A binder for this site had to meet two chemical demands at once: cover a patch of aromatic and aliphatic side chains, and accommodate the positively charged lysines and arginines around it. The target was a MerR family transcriptional regulator, the copper efflux regulator from Alphaproteobacteria. All structures and changes in binding described here came from computation, and none was measured.

Target sequence: MHIGEAAKRSGVPAKTIRYYETIGLIAPTRRTAAGYRIYDDQAVHTLQFIQRARSLGFPVKQVGELLGLWRDRDRKSADVKALARAQIEEIDRRIAELREMRGTLEHLAARCHGDERPECPILADLAGESAGGDDGDRAEPAGARHHDPAVS

Starting sequence of the 89-residue minibinder: PSPAAAARAAIAALYRKIIELIPRIKYLKANGGPGDAAVIEKLLDDLYDDMDAYFRLNDDNDAAGDADDDDDDEDDDILLDLLKDLLRN

A model of the two together, with the target as the first chain:
Amino acid sequence: MHIGEAAKRSGVPAKTIRYYETIGLIAPTRRTAAGYRIYDDQAVHTLQFIQRARSLGFPVKQVGELLGLWRDRDRKSADVKALARAQIEEIDRRIAELREMRGTLEHLAARCHGDERPECPILADLAGESAGGDDGDRAEPAGARHHDPAVS
Amino acid sequence: PSPAAAARAAIAALYRKIIELIPRIKYLKANGGPGDAAVIEKLLDDLYDDMDAYFRLNDDNDAAGDADDDDDDEDDDILLDLLKDLLRN
């Protein structure tokens, strides 16, 4: 099948498939006499593997390592487990960040009167106007007072 | 801001990141010492993820459908050409 059909079946965009070829994650099964890329069902399964690994948040480089382990008959399951555990730690870090963001918004929303008045603690925080005397410490280590959470 | 405008802004931000990363990696590969290997590795990892995100957001079908374009893969995308050059060295 041509790259367009492979993209449809795998859920990987055609230009992303070409990018993966450039970095060596995949290769077309063959090329036609005119030079068009041809993919078989195994190539589609490989693209689906890449897509699922990326959806779990594995960096592109680690997807390459997972592909290598998947193809290796002598692989150690410990190596696959180590990659998965590293990704779990990254996911836990992101969950903690999202919980902090949620907690900040909950705090600001609880202080907002939520009516037609123009005063808004949410906008004030985003603008950096409430910095200083506010209880802005978000369980950050020493030094939290050195940078405003609204700074980017 | 419409979803389309937000997508264009994200694509532009990724493009700027990629354009800044490539020459930085090239410079370190050409002029770096032994301590720069870990920095190069980290920057390459960041580049690969940024390029993946870029192509996923910037992949429109261009009305080509099933048509293959074997002559444009190496020449039509500046980023892929820059990446091929970076990986060759």

The binder faced the target with helix 2, helix 3 and the loop between them. Each step mutated the parent sequence, meaning the best binder up to that point.

The first step was p.Asp52Met, in helix 2. The aspartate had formed a salt bridge with target Arg54 and a hydrogen bond with target Tyr20, while resting against that tyrosine and Val60. Predicted binding was far weaker, and the mutation was dropped. The variant could not be placed reliably on the target. Methionine has no carboxylate, so the loss of both polar interactions was the likely cause.

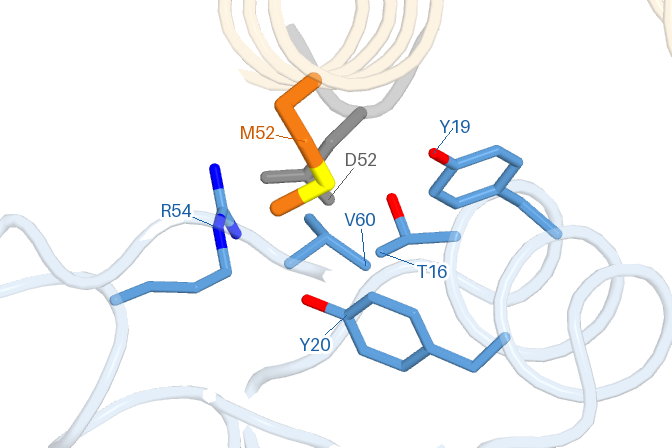
The p.Asp52Met site, with the old side chain in gray, the new one in orange, and target residues including Tyr20, Arg54 and Val60 in blue. Here and below, any dashes link polar atoms that lie close in one sampled model; the description keeps to bonds found in a majority of the models.

Next came p.Asp52Asn/p.Leu80Ala/p.Leu87Arg. Besides the aspartate bonded to target Tyr20 and Arg54, it changed two helix 3 leucines: Leu80 had lain against target Tyr19 and Thr22, and Leu87 against target Ile23. The combination came out far behind in the prediction, with no dependable model of the complex. Asparagine kept the shape of aspartate without its charge, but two hydrophobic side chains went with it, so the damage could not be apportioned.

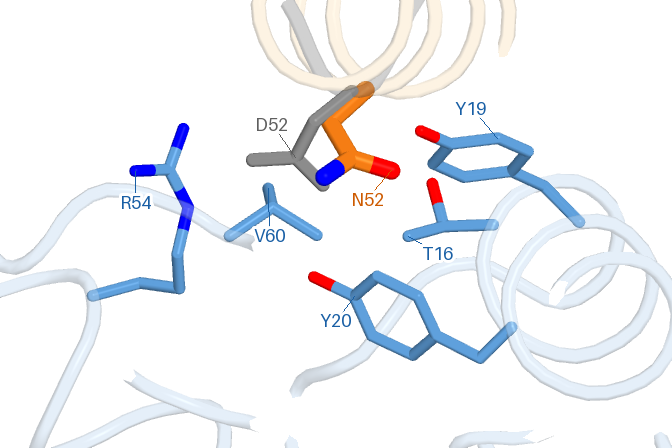
The p.Asp52Asn mutation, overlaid on the parent's pose near target Tyr20, Arg54 and Val60.

In p.Asp52Leu/p.Asp66Gly/p.Asp72Ser, the partner of target Arg54 was replaced together with loop Asp66 and helix 3 Asp72, neither of which had a consistent target contact. This variant underperformed severely in silico, and its binding geometry was uncertain. Leucine's inability to pair with arginine made position 52 the natural suspect, although this step did not isolate it.

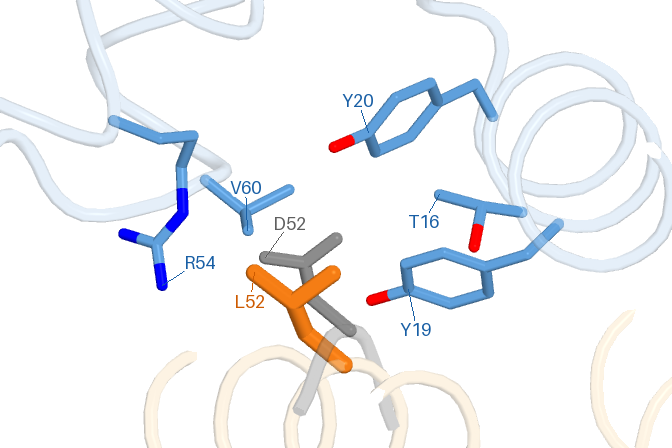
The p.Asp52Leu site among target Thr16, Tyr19, Tyr20, Arg54 and Val60.

The step p.Asp49Met/p.Asp73Trp/p.Leu83Phe involved both helices. In helix 2, Asp49 had paired with target Arg54, touched Pro59 and accepted a hydrogen bond from the Val60 backbone. In helix 3, Asp73 had paired with target Arg37 near the like-charged Glu21, and Leu83 had covered target Tyr19, Thr22 and Ile23. The result was far inferior by the score. Met49 found no lasting partner, Trp73 lay on target Ala14, Lys15 and Arg18, and Phe83 retained target Tyr19 and Ile23. The aromatic contacts apparently could not make up for the lost polar ones.

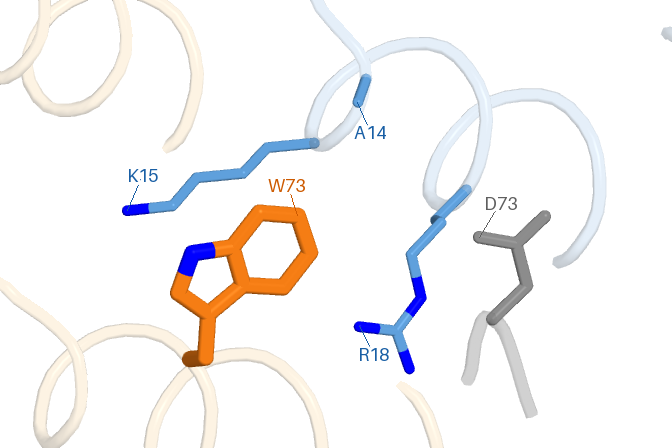
The p.Asp73Trp site beside target Ala14, Lys15 and Arg18, with the parent overlaid on the new pose.

The helix 3 mutation p.Asp70Phe replaced an aspartate that only grazed target Tyr36. Predicted binding was essentially unchanged, and the parent sequence stood. Phe70 settled against that tyrosine, while binder Asp71 gained contact with target Ile3 and a salt bridge to target Arg37. The contacts did not explain why these additions brought no benefit.

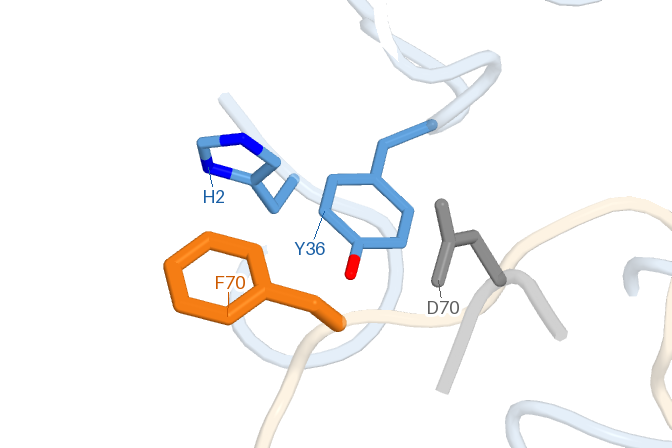
The p.Asp70Phe site near target His2 and Tyr36, with the parent overlaid on the new pose.

With p.Asp52Phe, an aromatic ring replaced the carboxylate that had engaged target Tyr20 and Arg54 beside Val60. The mutation was predicted to impair binding. Phe52 leaned on target Arg54, and the binder shifted, parting its Asp45 from target Lys61 and its Asp49 from target Pro59. Nonpolar contact again seemed a poor substitute for the polar bonds, though it was unclear why phenylalanine cost less than methionine.

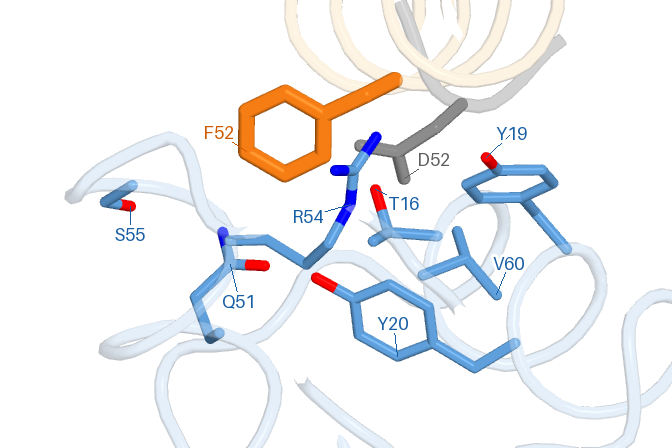
The p.Asp52Phe site with target residues including Tyr20, Gln51, Arg54 and Val60.

The combination p.Glu41Ala/p.Asp52Arg/p.Leu87Phe altered the helix 2 glutamate paired with target Lys61, the aspartate paired with target Arg54, and the leucine on target Ile23. Predicted binding was much weaker, and no trustworthy pose emerged. Repulsion between binder Arg52 and target Arg54 was plausible, but could not be separated from the effects of the other mutations.

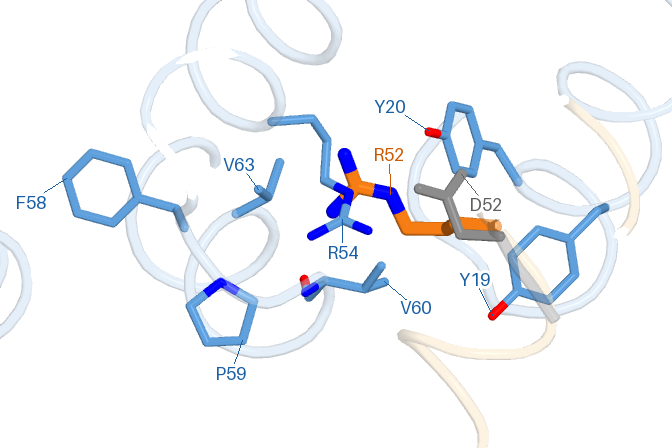
The p.Asp52Arg mutation, overlaid on the parent's pose near target Tyr20, Arg54, Phe58 and Val60.

Then came p.Glu41Asp/p.Arg56Phe/p.Asp59Ser. Glu41 had reached target Lys61, and Arg56 in helix 2 had hydrogen-bonded to target Tyr20 and Gln51. Loop Asp59 had touched target Pro13 and Lys15, bonding to the latter's backbone. The variant drew level with the parent sequence in the prediction and was not kept. The shorter Asp41 lost the salt bridge, Phe56 met target Pro13, and Ser59 kept its neighbors without the hydrogen bond. Either these polar contacts contributed little or the new packing offset their loss.

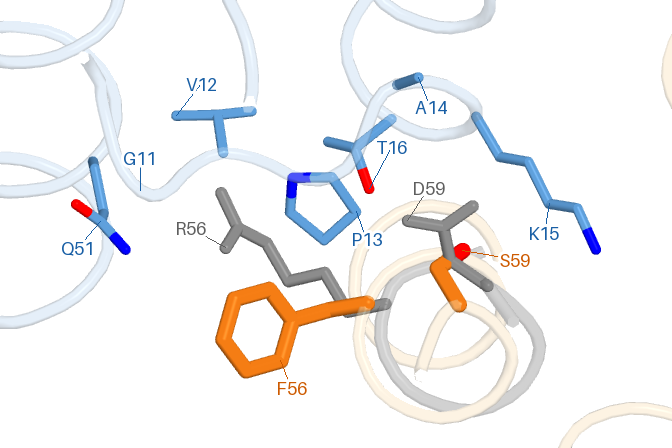
The p.Arg56Phe/p.Asp59Ser sites with target residues including Pro13, Lys15, Thr16 and Gln51.

In p.Leu47Val/p.Asp49Tyr/p.Asp68Phe, helix 2 Leu47 and loop Asp68 had only brushed target Tyr19 and Ile3, respectively, whereas Asp49 had engaged target Arg54, Pro59 and Val60. The variant underperformed in silico. Val47 and Phe68 made no persistent contact, and Tyr49 scarcely reached target Arg54 and Arg94. The binder moved: its Asp52 exchanged target Tyr20 for Tyr19, its Tyr48 gained a backbone hydrogen bond with target Arg54, and its Asp45 left target Lys61. Removing the compact carboxylate at position 49 may have unsettled helix 2.

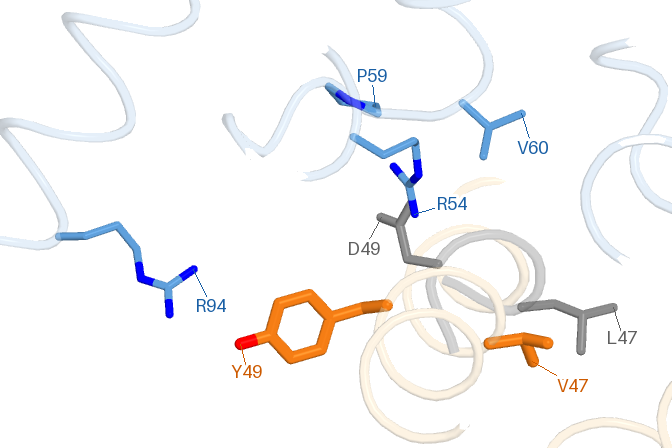
The p.Leu47Val/p.Asp49Tyr sites with target Arg54, Pro59, Val60 and Arg94.

The mutation p.Asp66Thr changed a loop residue with no regular partner on the target. It was about equal by the score, leaving the parent sequence in place. Thr66 was likewise unengaged, which probably explained the tolerance. Elsewhere, binder Asp70 paired with target Arg37 and binder Asp76 touched target Lys15, without evident advantage.

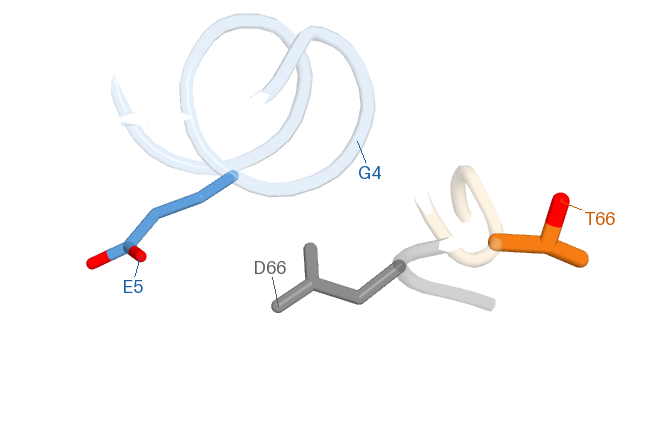
The p.Asp66Thr site with target Gly4 and Glu5.

Three helix 2 aspartates changed in p.Asp45Glu/p.Asp49Glu/p.Asp52Asn. Asp45 had formed a salt bridge with target Lys61, while the other two had shared target Arg54. The step was predicted to impair binding greatly, and the complex could not be modelled with confidence. Lengthening two acids and neutralizing a third may have disrupted a network that depended on both reach and charge.

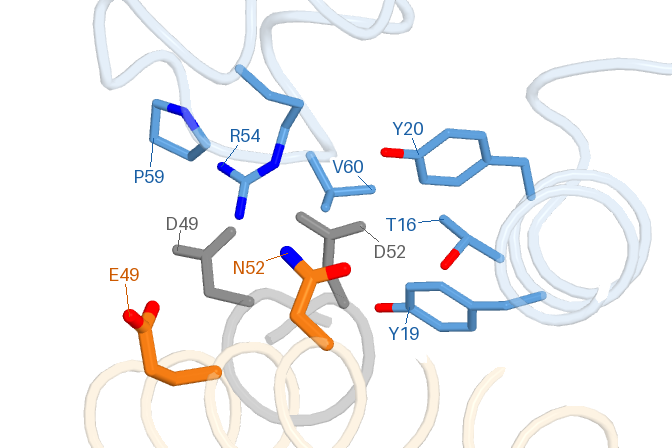
The p.Asp49Glu/p.Asp52Asn sites with target residues including Tyr20, Arg54, Pro59 and Val60.

In helix 3, p.Lys84Asp reversed the charge of a side chain that had rested on target Thr22. It came out behind in the prediction. Asp84 hardly reached the threonine and the pose shifted, with binder Asp76 meeting target Lys15. Lysine's long hydrocarbon stem probably supplied packing that aspartate could not.

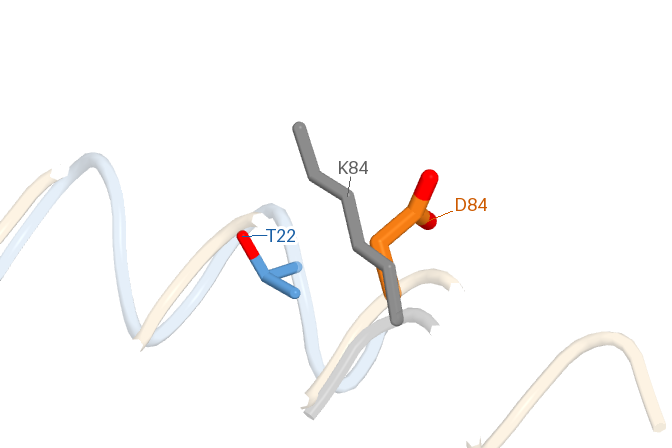
The p.Lys84Asp site beside target Thr22.

One helical turn away, p.Leu80Arg replaced the leucine lying against target Tyr19 and Thr22. Predicted binding was stronger, and this variant became the parent sequence. Arg80 sat near the like-charged target Arg18, and binder Asp76 touched target Lys15. These contacts did not explain the gain: neighboring positive charges usually repel, and the Asp76 contact had also appeared in variants that did not improve.

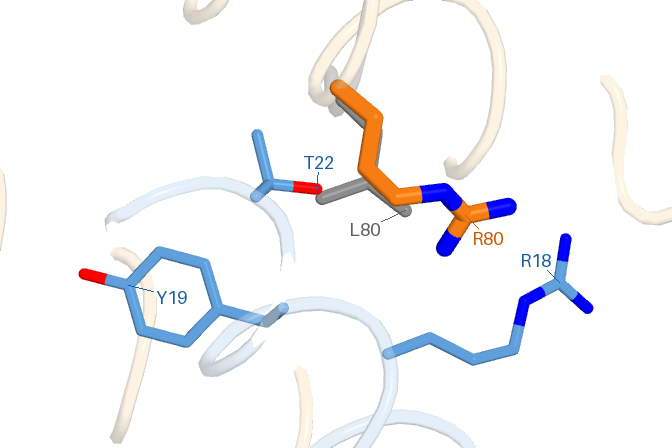
The p.Leu80Arg site with target Arg18, Tyr19 and Thr22.

On that background, p.Asp45Thr/p.Tyr48Leu/p.Met51Ala reshaped helix 2. Asp45 had paired with target Lys61, Tyr48 had covered target Ile23 and Val60 with a backbone hydrogen bond to Tyr19, and Met51 had lain on target Tyr19. The variant outperformed its parent in silico, and all three mutations were carried forward. Thr45 met target Pro59, Leu48 kept the tyrosine's contacts and added target Lys61, and Ala51 still touched target Tyr19. Binder Arg56 gained target Pro13, while helix 3 gave up some contacts with target Lys15 and Thr22. Less bulk may have let helix 2 seat better, but no single mutation could be credited.

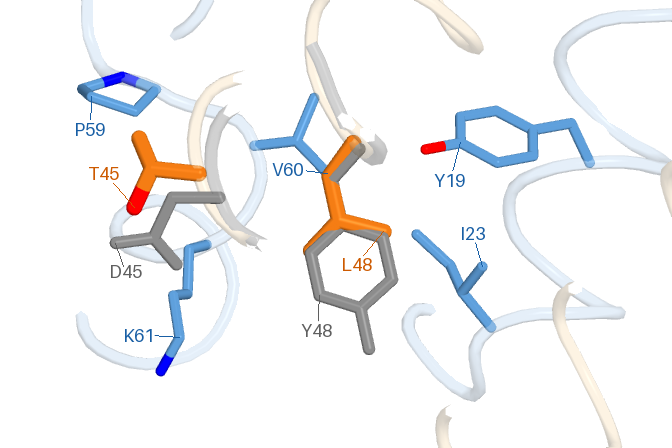
The p.Asp45Thr/p.Tyr48Leu sites with target Tyr19, Ile23, Pro59, Val60 and Lys61.

The step p.Ala51Phe/p.Phe55Leu/p.Ala64Val followed. In helix 2, Ala51 had touched target Tyr19 and Phe55 had covered target Lys15 and Tyr19, while loop Ala64 had no stable contact. The variant was greatly inferior by the score and gave no reliable pose. Crowding at position 51 or loss of the ring at 55 could have spoiled the fit around the tyrosine.

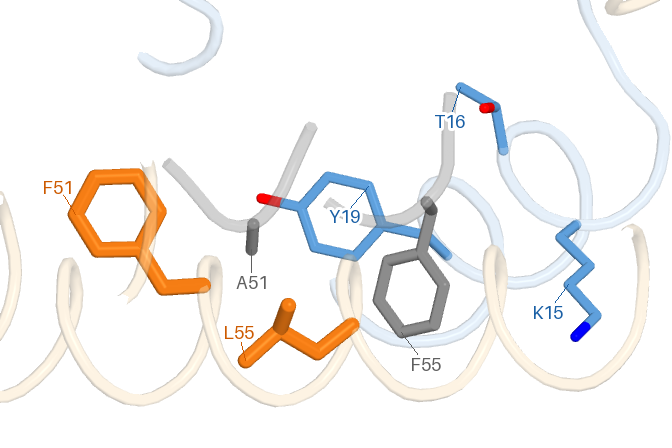
The p.Ala51Phe/p.Phe55Leu mutations, overlaid on the parent's pose near target Lys15, Thr16 and Tyr19.

On its own, p.Asp59Ser replaced the loop aspartate that now touched target Pro13 and hydrogen-bonded to the backbone of target Ala14 and Lys15. Predicted binding stayed about the same, and the mutation was not retained. Ser59 kept only the proline contact, suggesting that those hydrogen bonds added little net stability.

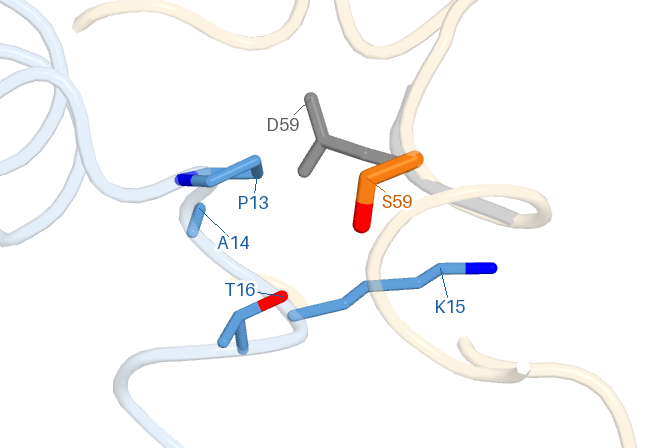
The p.Asp59Ser site with target Pro13, Ala14, Lys15 and Thr16.

The best design overall carried p.Asp45Thr/p.Tyr48Leu/p.Met51Ala/p.Leu80Arg. Its predicted binding was stronger than that of the starting design, and its interface was modelled with confidence.

Final sequence: PSPAAAARAAIAALYRKIIELIPRIKYLKANGGPGDAAVIEKLLTDLLDDADAYFRLNDDNDAAGDADDDDDDEDDDILRDLLKDLLRN

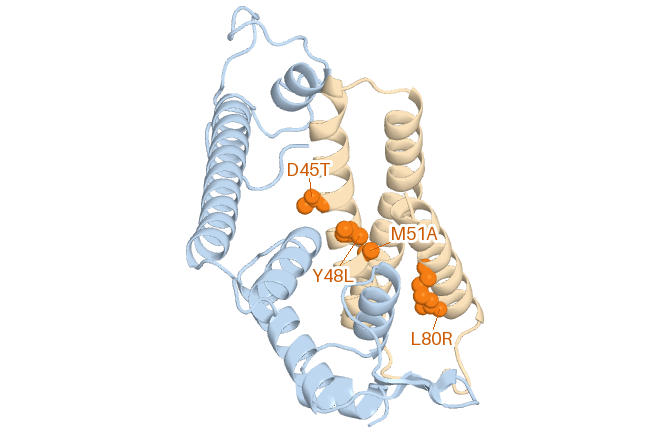
The whole final complex, with the target in pale blue, the binder in pale orange, and side chains that differ from the start as orange spheres.

The predictions favored a binder anchored by aspartates at positions 49 and 52, both paired with target Arg54 and hydrogen-bonded, respectively, to the target's Val60 backbone and Tyr20. The case for Asp52 was firmer, since Asp49 was only changed alongside other residues. Beside this anchor, the preferred design covered target Tyr19, Ile23 and Val60 with nonpolar binder residues Leu48, Ala51, Phe55, Leu83 and Leu87. Binder Thr45, Leu48 and Ala51 were favored as a set, and long, basic side chains suited positions 80 and 84 near target Thr22. Binder positions 41, 56, 59, 66 and 70 each accepted a substitution with little predicted effect. The predictions argued against replacing either anchoring aspartate, putting aspartate at 84, or combining a bulky ring at 51 with loss of the ring at 55.